Designing a minibinder against a Corynebacterium molybdopterin biosynthesis enzyme

This site posed a problem of mixed chemistry. It offered backbone groups in need of hydrogen bonds, hydrophobic side chains in need of cover, and scattered charges of both signs. A binder had to hold its main chain in line with the target's strands while fitting its side chains to the surfaces around them.

The target sequence was: MIVVDDRVASGARANRSGDRAVADLGEFVRVLGCTVVEETTQQVSQALDTALESGVDLVLTVGGTGLRTRSVTPECTAARIGMRVSGLETQILLRGLESTPSAGLSRGIVGIVDRGDRRTLIVNAAGSRGAVADAVAVVGPLIGSITEQL

The starting 67-residue minibinder was: SAMSLEEILAAMSPEDAAEARAILQKPYPSFAELIRLIELLMEAAKDGGSFTIIIVFEPDRGERRRQ

This is the structural model for those sequences.
């Protein structure tokens, strides 16, 4: 099995060999916003609530999933989800373990928040480029199926 | 303490901010462009120590199928 790592130079350039498959993933998501907060229960909780109030289909968190005492993002996420999607957590972990045993140190959660007539998927990624790439690579191909069920 | 996207971009070098903005202007960035954007956001937050980045997404409406 060959995994092709695409690179962007100077912003707009796409990698030839893996670009078509990667472009298909990107065609179904649009970044609406980004917020950076301190890793405290108050700050992370407030940012999650603001994101959920916006009514988006997907929230990706980056960082705050490790073993340090201040790593509270999974607990803030768990307090808000009604359904945990353990299969996606497992897929992200398995992908990360192909690269590093440190993937096993993440406490990241994947779950669904139900806020009445809207449902939102939250995905916790560890605070590294590789961990983000793993989460996006797992969720991206499934986003159509996920949003159909939301 | 929360930083909006524009505040994050303002914290970047001019070169990095220009790259991030170019990606953000695309309706459907490639996977590599999305990862690059997130890398730039993480770099802009690096000196703050313990930070969490929250990114919100919307799927493309033109291709959605209903249940």
């Amino acid at each position: 099995m060959i995994v092709v790592d695409d690179r962007v130079a100077s912003g707009a350039r796409a990698n030839r060999s893996g670009d078509r498959a990667v472009a298909d993933l990107g065609e179904f998501v649009r970044v609406l916003g980004c917020t950076v907060v301190e890793e405290t229960t108050q700050q992370v909780s407030q940012a999650l609530d603001t994101a959920l109030e916006s009514g988006v289909d997907l929230v990706l968190t980056v960082g705050g999933t490790g073993l340090r005492t201040r790593s509270v993002t999974p607990e803030c996420t768990a307090a808000r989800i009604g359904m945990r999607v353990s299969g996606l957590e497992t897929q992200i972990l398995l992908r990360g373990l192909e690269s590093t045993p440190s993937a096993g140190l993440s406490r990241g959660i994947v779950g669904i928040v139900d806020r009445g007539d809207r449902r939102t998927l939250i995905v916790n990624a560890a605070g590294s480029r590789g961990a983000v790439a793993d989460a996006v690579a797992v969720v991206g191909p499934l986003i159509g199926s996920i949003t159909e069920q939301l | 303490s929360a930083m909006s996207l524009e505040e994050i971009l303002a914290a970047m070098s001019p070169e990095d901010a220009a790259e991030a903005r170019a990606i953000l202007q695309k309706p459907y960035p490639s996977f590599a462009e999305l990862i690059r954007l997130i890398e730039l956001l993480m770099e802009a937050a690096k000196d703050g120590g313990s930070f969490t980045i929250i990114i919100v997404f919307e799927p493309d409406r033109g291709e959605r199928r209903r249940q």

All structures and outcomes here come from a structure prediction model, and real binding may differ.

The binder's single strand, residues 51 to 59, paired with target backbone on both sides, along R30 to V37 and L58 to V62. Its third helix lay against target V22, V132, A133 and V136, and its N-terminal segment met target C34 and V36. Each design was made from, and compared with, the best so far, called the working design. Mutations always refer to the binder.

The first mutation, P29V, gave a far better predicted binder. The proline, in the loop before the third helix, had only grazed target G26 and V29, whereas the valine formed a backbone hydrogen bond with target V29. Proline lacks an amide hydrogen, so restoring one probably let the loop pair with the target's main chain. Binder F31 and I38 also found new packing. This became the working design.

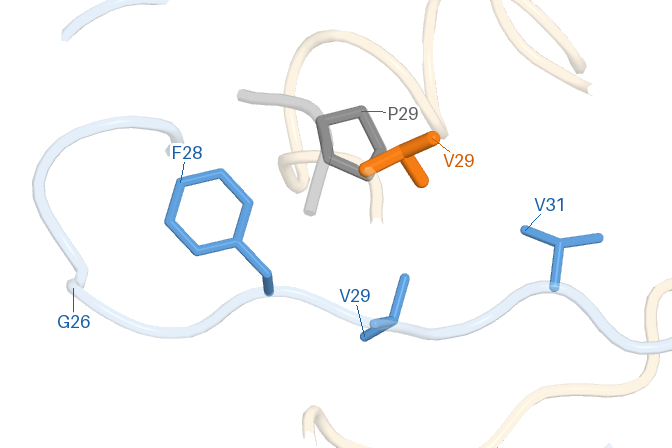
P29V near target G26, F28, V29 and V31, with the old side chain in gray, the new one in orange and target residues in blue. Only one of the repeated predictions is pictured each time, with dashes for its possible hydrogen bonds; the description keeps to bonds found in a majority of the models.

With E58K, predicted affinity was lower. This strand glutamate had sat close to target D57, so a lysine might have seemed the natural partner. It kept the backbone bond to target R30 and the packing on L32, but formed no salt bridge with D57, and binder D60 lost its backbone bond to target F28. Removing a like-charge pair was evidently not enough, and the glutamate stayed.

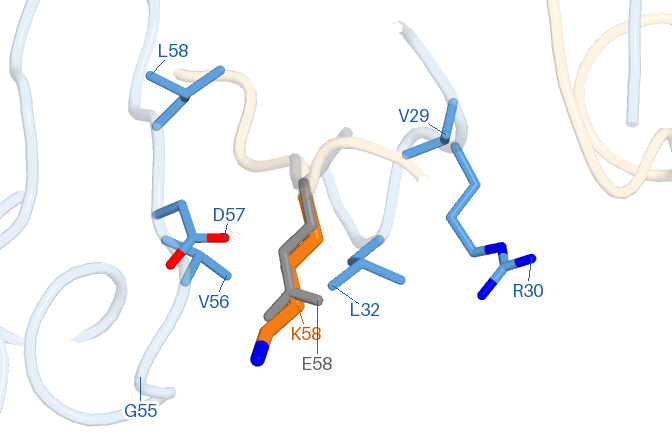
E58K with target R30, L32, D57 and L58.

F31P and V56R together made a better predicted binder. Early in the third helix, proline traded the phenylalanine's contacts, including target V136 and I143, for V22, L25 and F28. On the strand, arginine kept the valine's backbone pairing and added hydrogen bonds to target S54 and the backbone of L32. Its long stem could cover hydrophobic surface while its tip reached polar partners, though neither mutation could be credited alone. Both entered the working design.

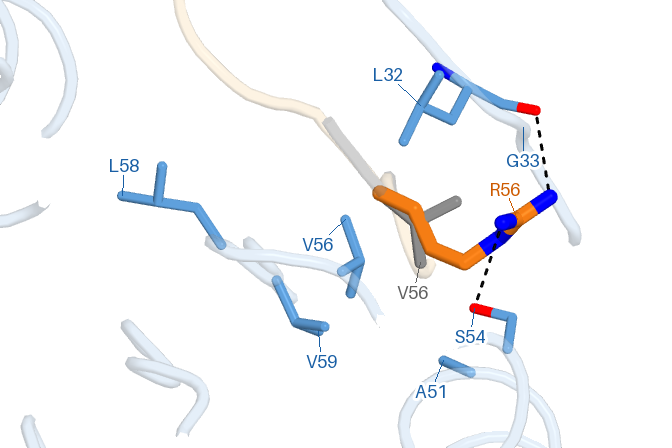
V56R among target L32, G33, A51, S54 and V56.

Predicted affinity stayed about the same with P31L and I54M. The leucine still touched target V22 and F28 and also reached V136. On the strand, methionine kept the backbone bond to target T35 and the packing on A47 and L48, extending to V44 and T61. Both positions seemed to allow another aliphatic shape, but the pair was not kept.

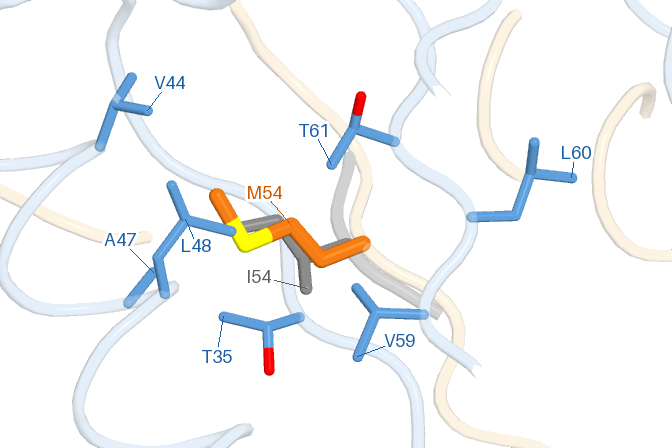
I54M beside target T35, V44, A47, L48 and T61.

R66K left predicted affinity essentially unchanged. Neither residue made a lasting contact with the target from the binder's C-terminal tail, and the positive charge was conserved. The arginine remained.

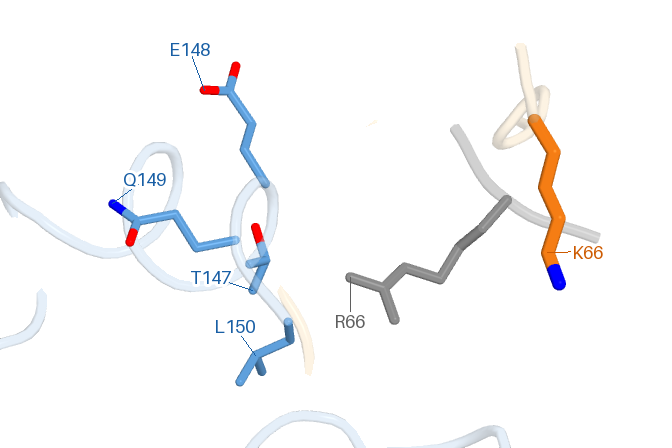
R66K with target residues T147 to L150.

The design carrying S50Y and T52L was a poorer predicted binder. At the entrance to the strand, tyrosine lay against target R70 but lost the serine's backbone bond to target E39. Leucine packed on target V37, V44 and V62, but had no hydroxyl to replace the threonine's hydrogen bond to T73. The extra packing apparently did not repay the lost polar bonds, and both mutations were dropped.

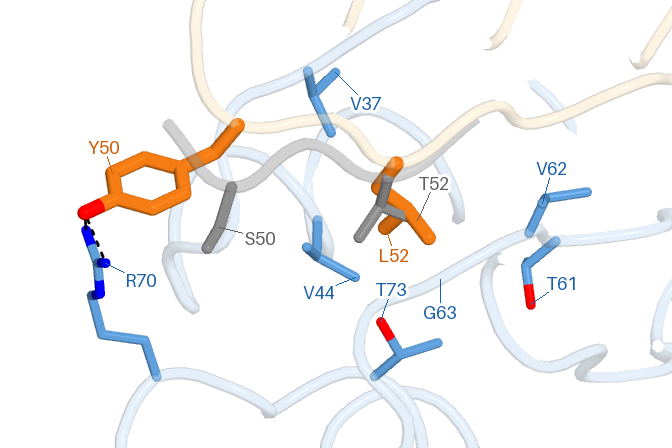
T52L and S50Y with target V37, V44, V62, R70 and T73.

I54W lowered predicted affinity sharply, and the binder shifted on the target. Isoleucine had paired with target T35 and fitted against A47 and L48. Tryptophan instead paired with target L32 and G33, formerly the partners of binder R56, while binder S50 moved to target V37. The strand had slid by about two residues, probably because the rigid indole could not fit where isoleucine and flexible methionine had. The working design kept I54.

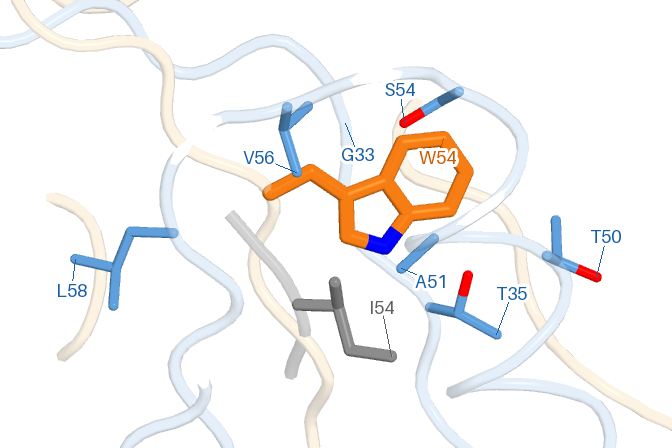
I54W near target G33, T35, T50, A51 and S54, with the old binder laid onto the new pose.

Combining A2P with I35T made little difference to predicted affinity. Near the N-terminus, proline exchanged a backbone hydrogen bond to target Q43 for packing on V37. In the third helix, the smaller threonine held on to target A133 but no longer reached R129 or V136. Binder L34 now touched V136, perhaps compensating. Neither mutation was carried forward.

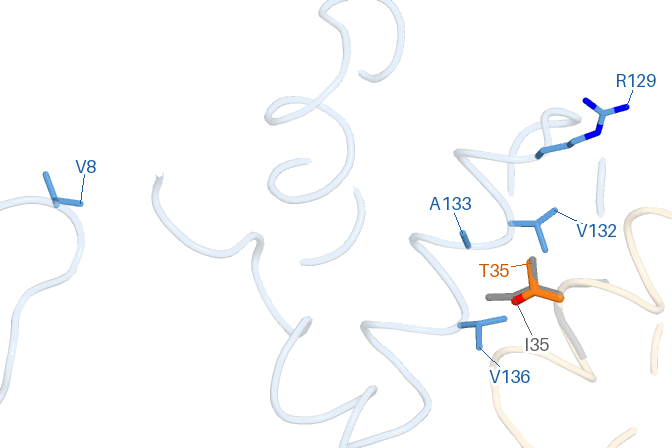
I35T facing target R129, V132, A133 and V136.

S30D produced a poorer predicted binder. The serine, just before the third helix, had only skimmed target G26, E27 and F28. Aspartate packed on F28, but the salt bridge from binder K26 to target E27 disappeared, as did binder Y28's packing on E27. A new negative charge beside that glutamate may have unsettled the loop, and the serine was retained.

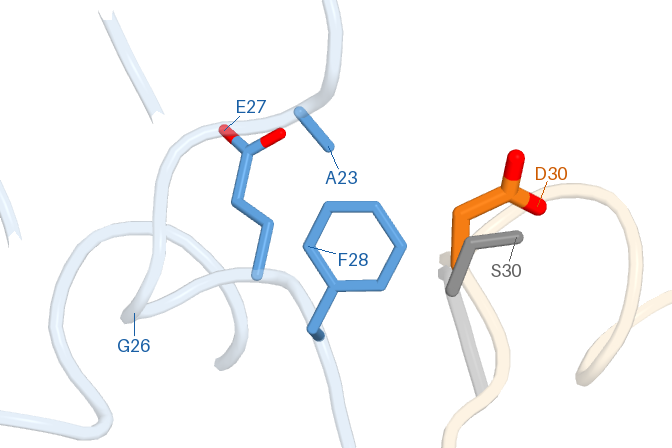
S30D near target G26, E27 and F28.

For Y28A with E39D, there was no clear change in predicted affinity. Alanine in the loop still touched target E27 but gave up the tyrosine's contacts with target V29 and R30. In the third helix, the shorter aspartate preserved the salt bridge to target R129. The ring thus seemed dispensable and either acid adequate, but the working design stayed as it was.

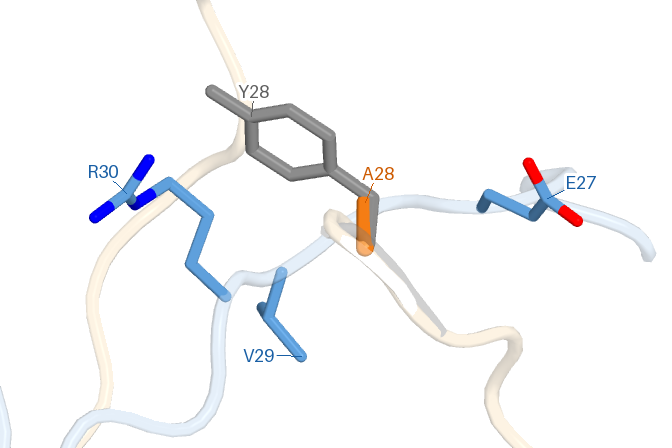
Y28A beside target E27, V29 and R30.

P27E and P59S together gave a much poorer predicted binder. Loop position 27 had little contact with the target before or after. At the end of the strand, however, proline had packed on target I143 and T147, which serine scarcely reached. That lost packing was one plausible cause; another was the added acid, since binder K26 lost its salt bridge to target E27. Both prolines stayed.

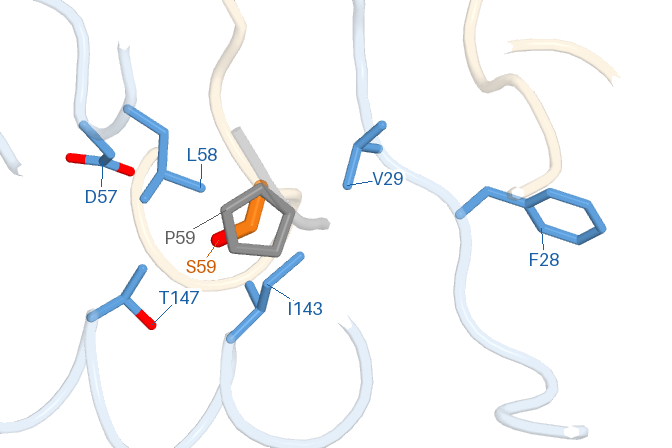
P59S with target D57, I143 and T147.

Predicted affinity fell steeply with P59Y. Tyrosine still touched target I143 and T147, added G144 and made a backbone hydrogen bond to D57, so its own contacts did not explain the fall. Farther away, binder V29 lost a backbone bond to target F28. Taken with the serine result, this suggested that proline's compact ring and restricted backbone mattered more than contact area. The tyrosine was discarded.

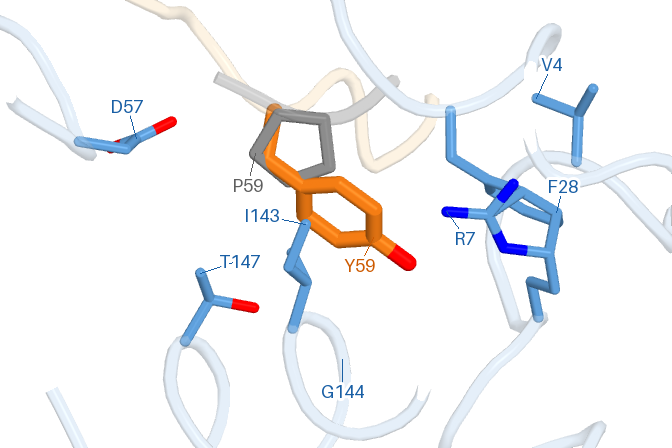
P59Y among target D57, I143, G144 and T147.

R66T was about as good a predicted binder as the working design. Like arginine and lysine, threonine found no stable partner on the target, so even the charge at this tail position appeared unimportant. The mutation was not adopted.

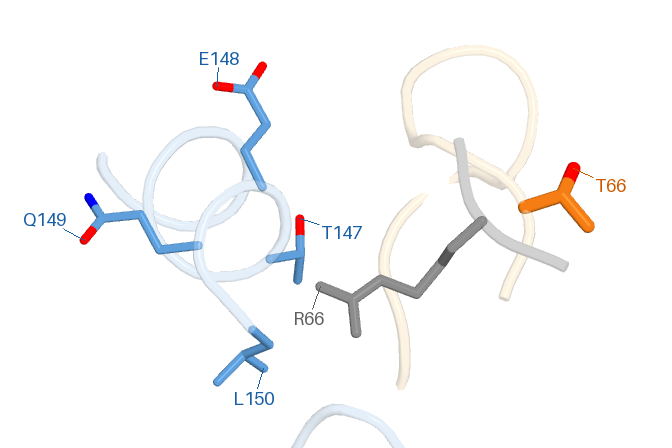
R66T with target residues T147 to L150.

Pairing R56Y with E58M resulted in far lower predicted affinity. Both strand residues kept their backbone pairing and their packing on target L32. Tyrosine, though, lacked the arginine's extra hydrogen bonds to target S54 and L32. Methionine lost a hydrogen bond to the backbone of target D57 and a salt bridge to R118, both of which the glutamate made in the current working design. These polar losses probably mattered, although their shares could not be separated. R56 and E58 were retained.

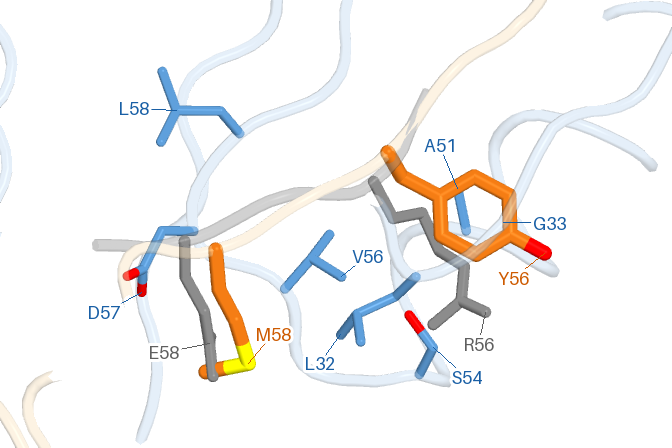
R56Y and E58M with target L32, A51, S54 and D57.

M3A had no appreciable effect on predicted affinity. This N-terminal residue bonded to target T35 and V36 through its backbone, which alanine did equally well, so the side chain seemed to add little. The methionine stayed in place.

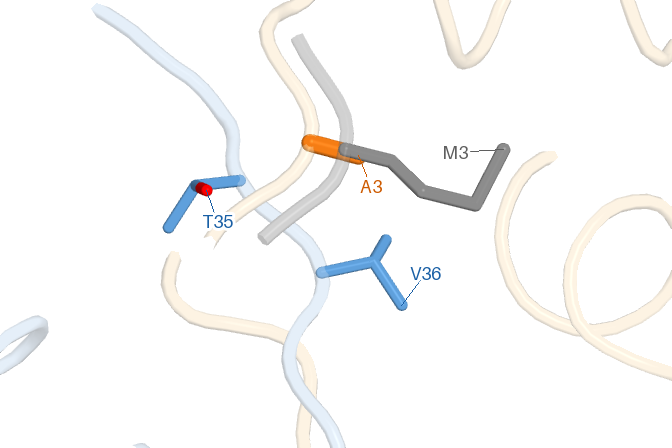
M3A alongside target T35 and V36.

With L34V and M42L, the design was a far poorer predicted binder. Both mutations shortened side chains on the third helix. Valine lost the leucine's packing on target F28, while the new leucine at 42 kept target V62, G127 and S128 but missed R129. Those same contacts had vanished in earlier designs at no clear cost, so they hardly explained the drop. Valine's weak helix preference or leucine's branching may have disturbed the fit. Neither was kept.

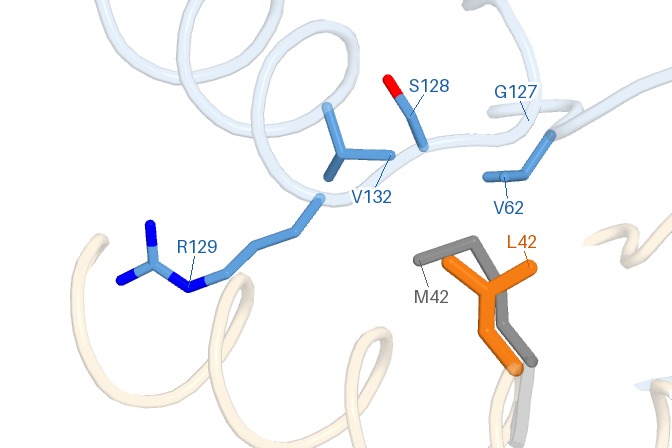
M42L against target V62, G127, S128 and R129.

A2G with L37F left predicted affinity about level. Glycine preserved the backbone hydrogen bond to target Q43, which needed no side chain. In the third helix, phenylalanine packed on target C34 where leucine had touched V31, apparently an even exchange of hydrophobic contacts. The working design was unchanged.

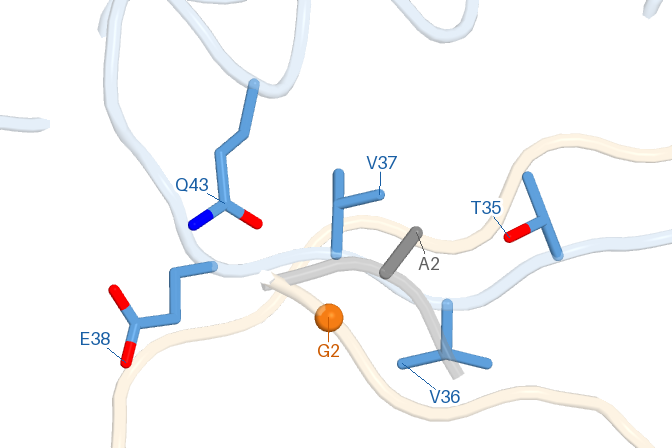
A2G near target V36, V37 and Q43.

The best design overall carried P29V, F31P and V56R. It was a far better predicted binder than the start, with a confidently modelled interface.

Its sequence was: SAMSLEEILAAMSPEDAAEARAILQKPYVSPAELIRLIELLMEAAKDGGSFTIIIRFEPDRGERRRQ

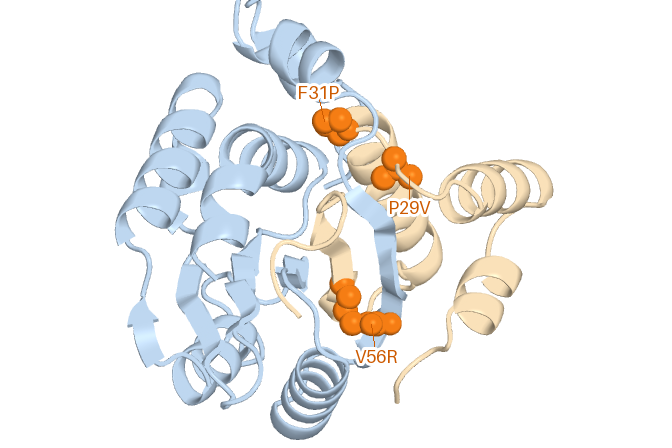
The final complex, with the target in pale blue, the binder in pale orange and side chains that differ from the start as orange spheres.

The predictions favored a binder strand held in register between target R30 to V37 and L58 to V62, with an aliphatic residue of moderate size at binder position 54 and proline at 59. They also favored a loop able to pair with target V29, achieved by valine in place of proline at 29, the only improvement traced to a single mutation. Along the strand they preferred polar side chains with reachable partners: threonine at 52 for target T73, arginine at 56 for target S54, and glutamate at 58 for target R118. The evidence for 52 and 56 came only from paired mutations.

On the third helix, the predictions supported keeping hydrophobic L34 and M42, again judged as a pair, and accepted either acid at 39 opposite target R129. Binder positions 2, 3, 28, 31, 35, 37 and 66 tolerated the alternatives tried. The changes to avoid for predicted affinity were a bulky ring at 54, lysine at 58, loss of the proline at 59, an added acid near target E27, and trading the strand's polar contacts for hydrophobic bulk.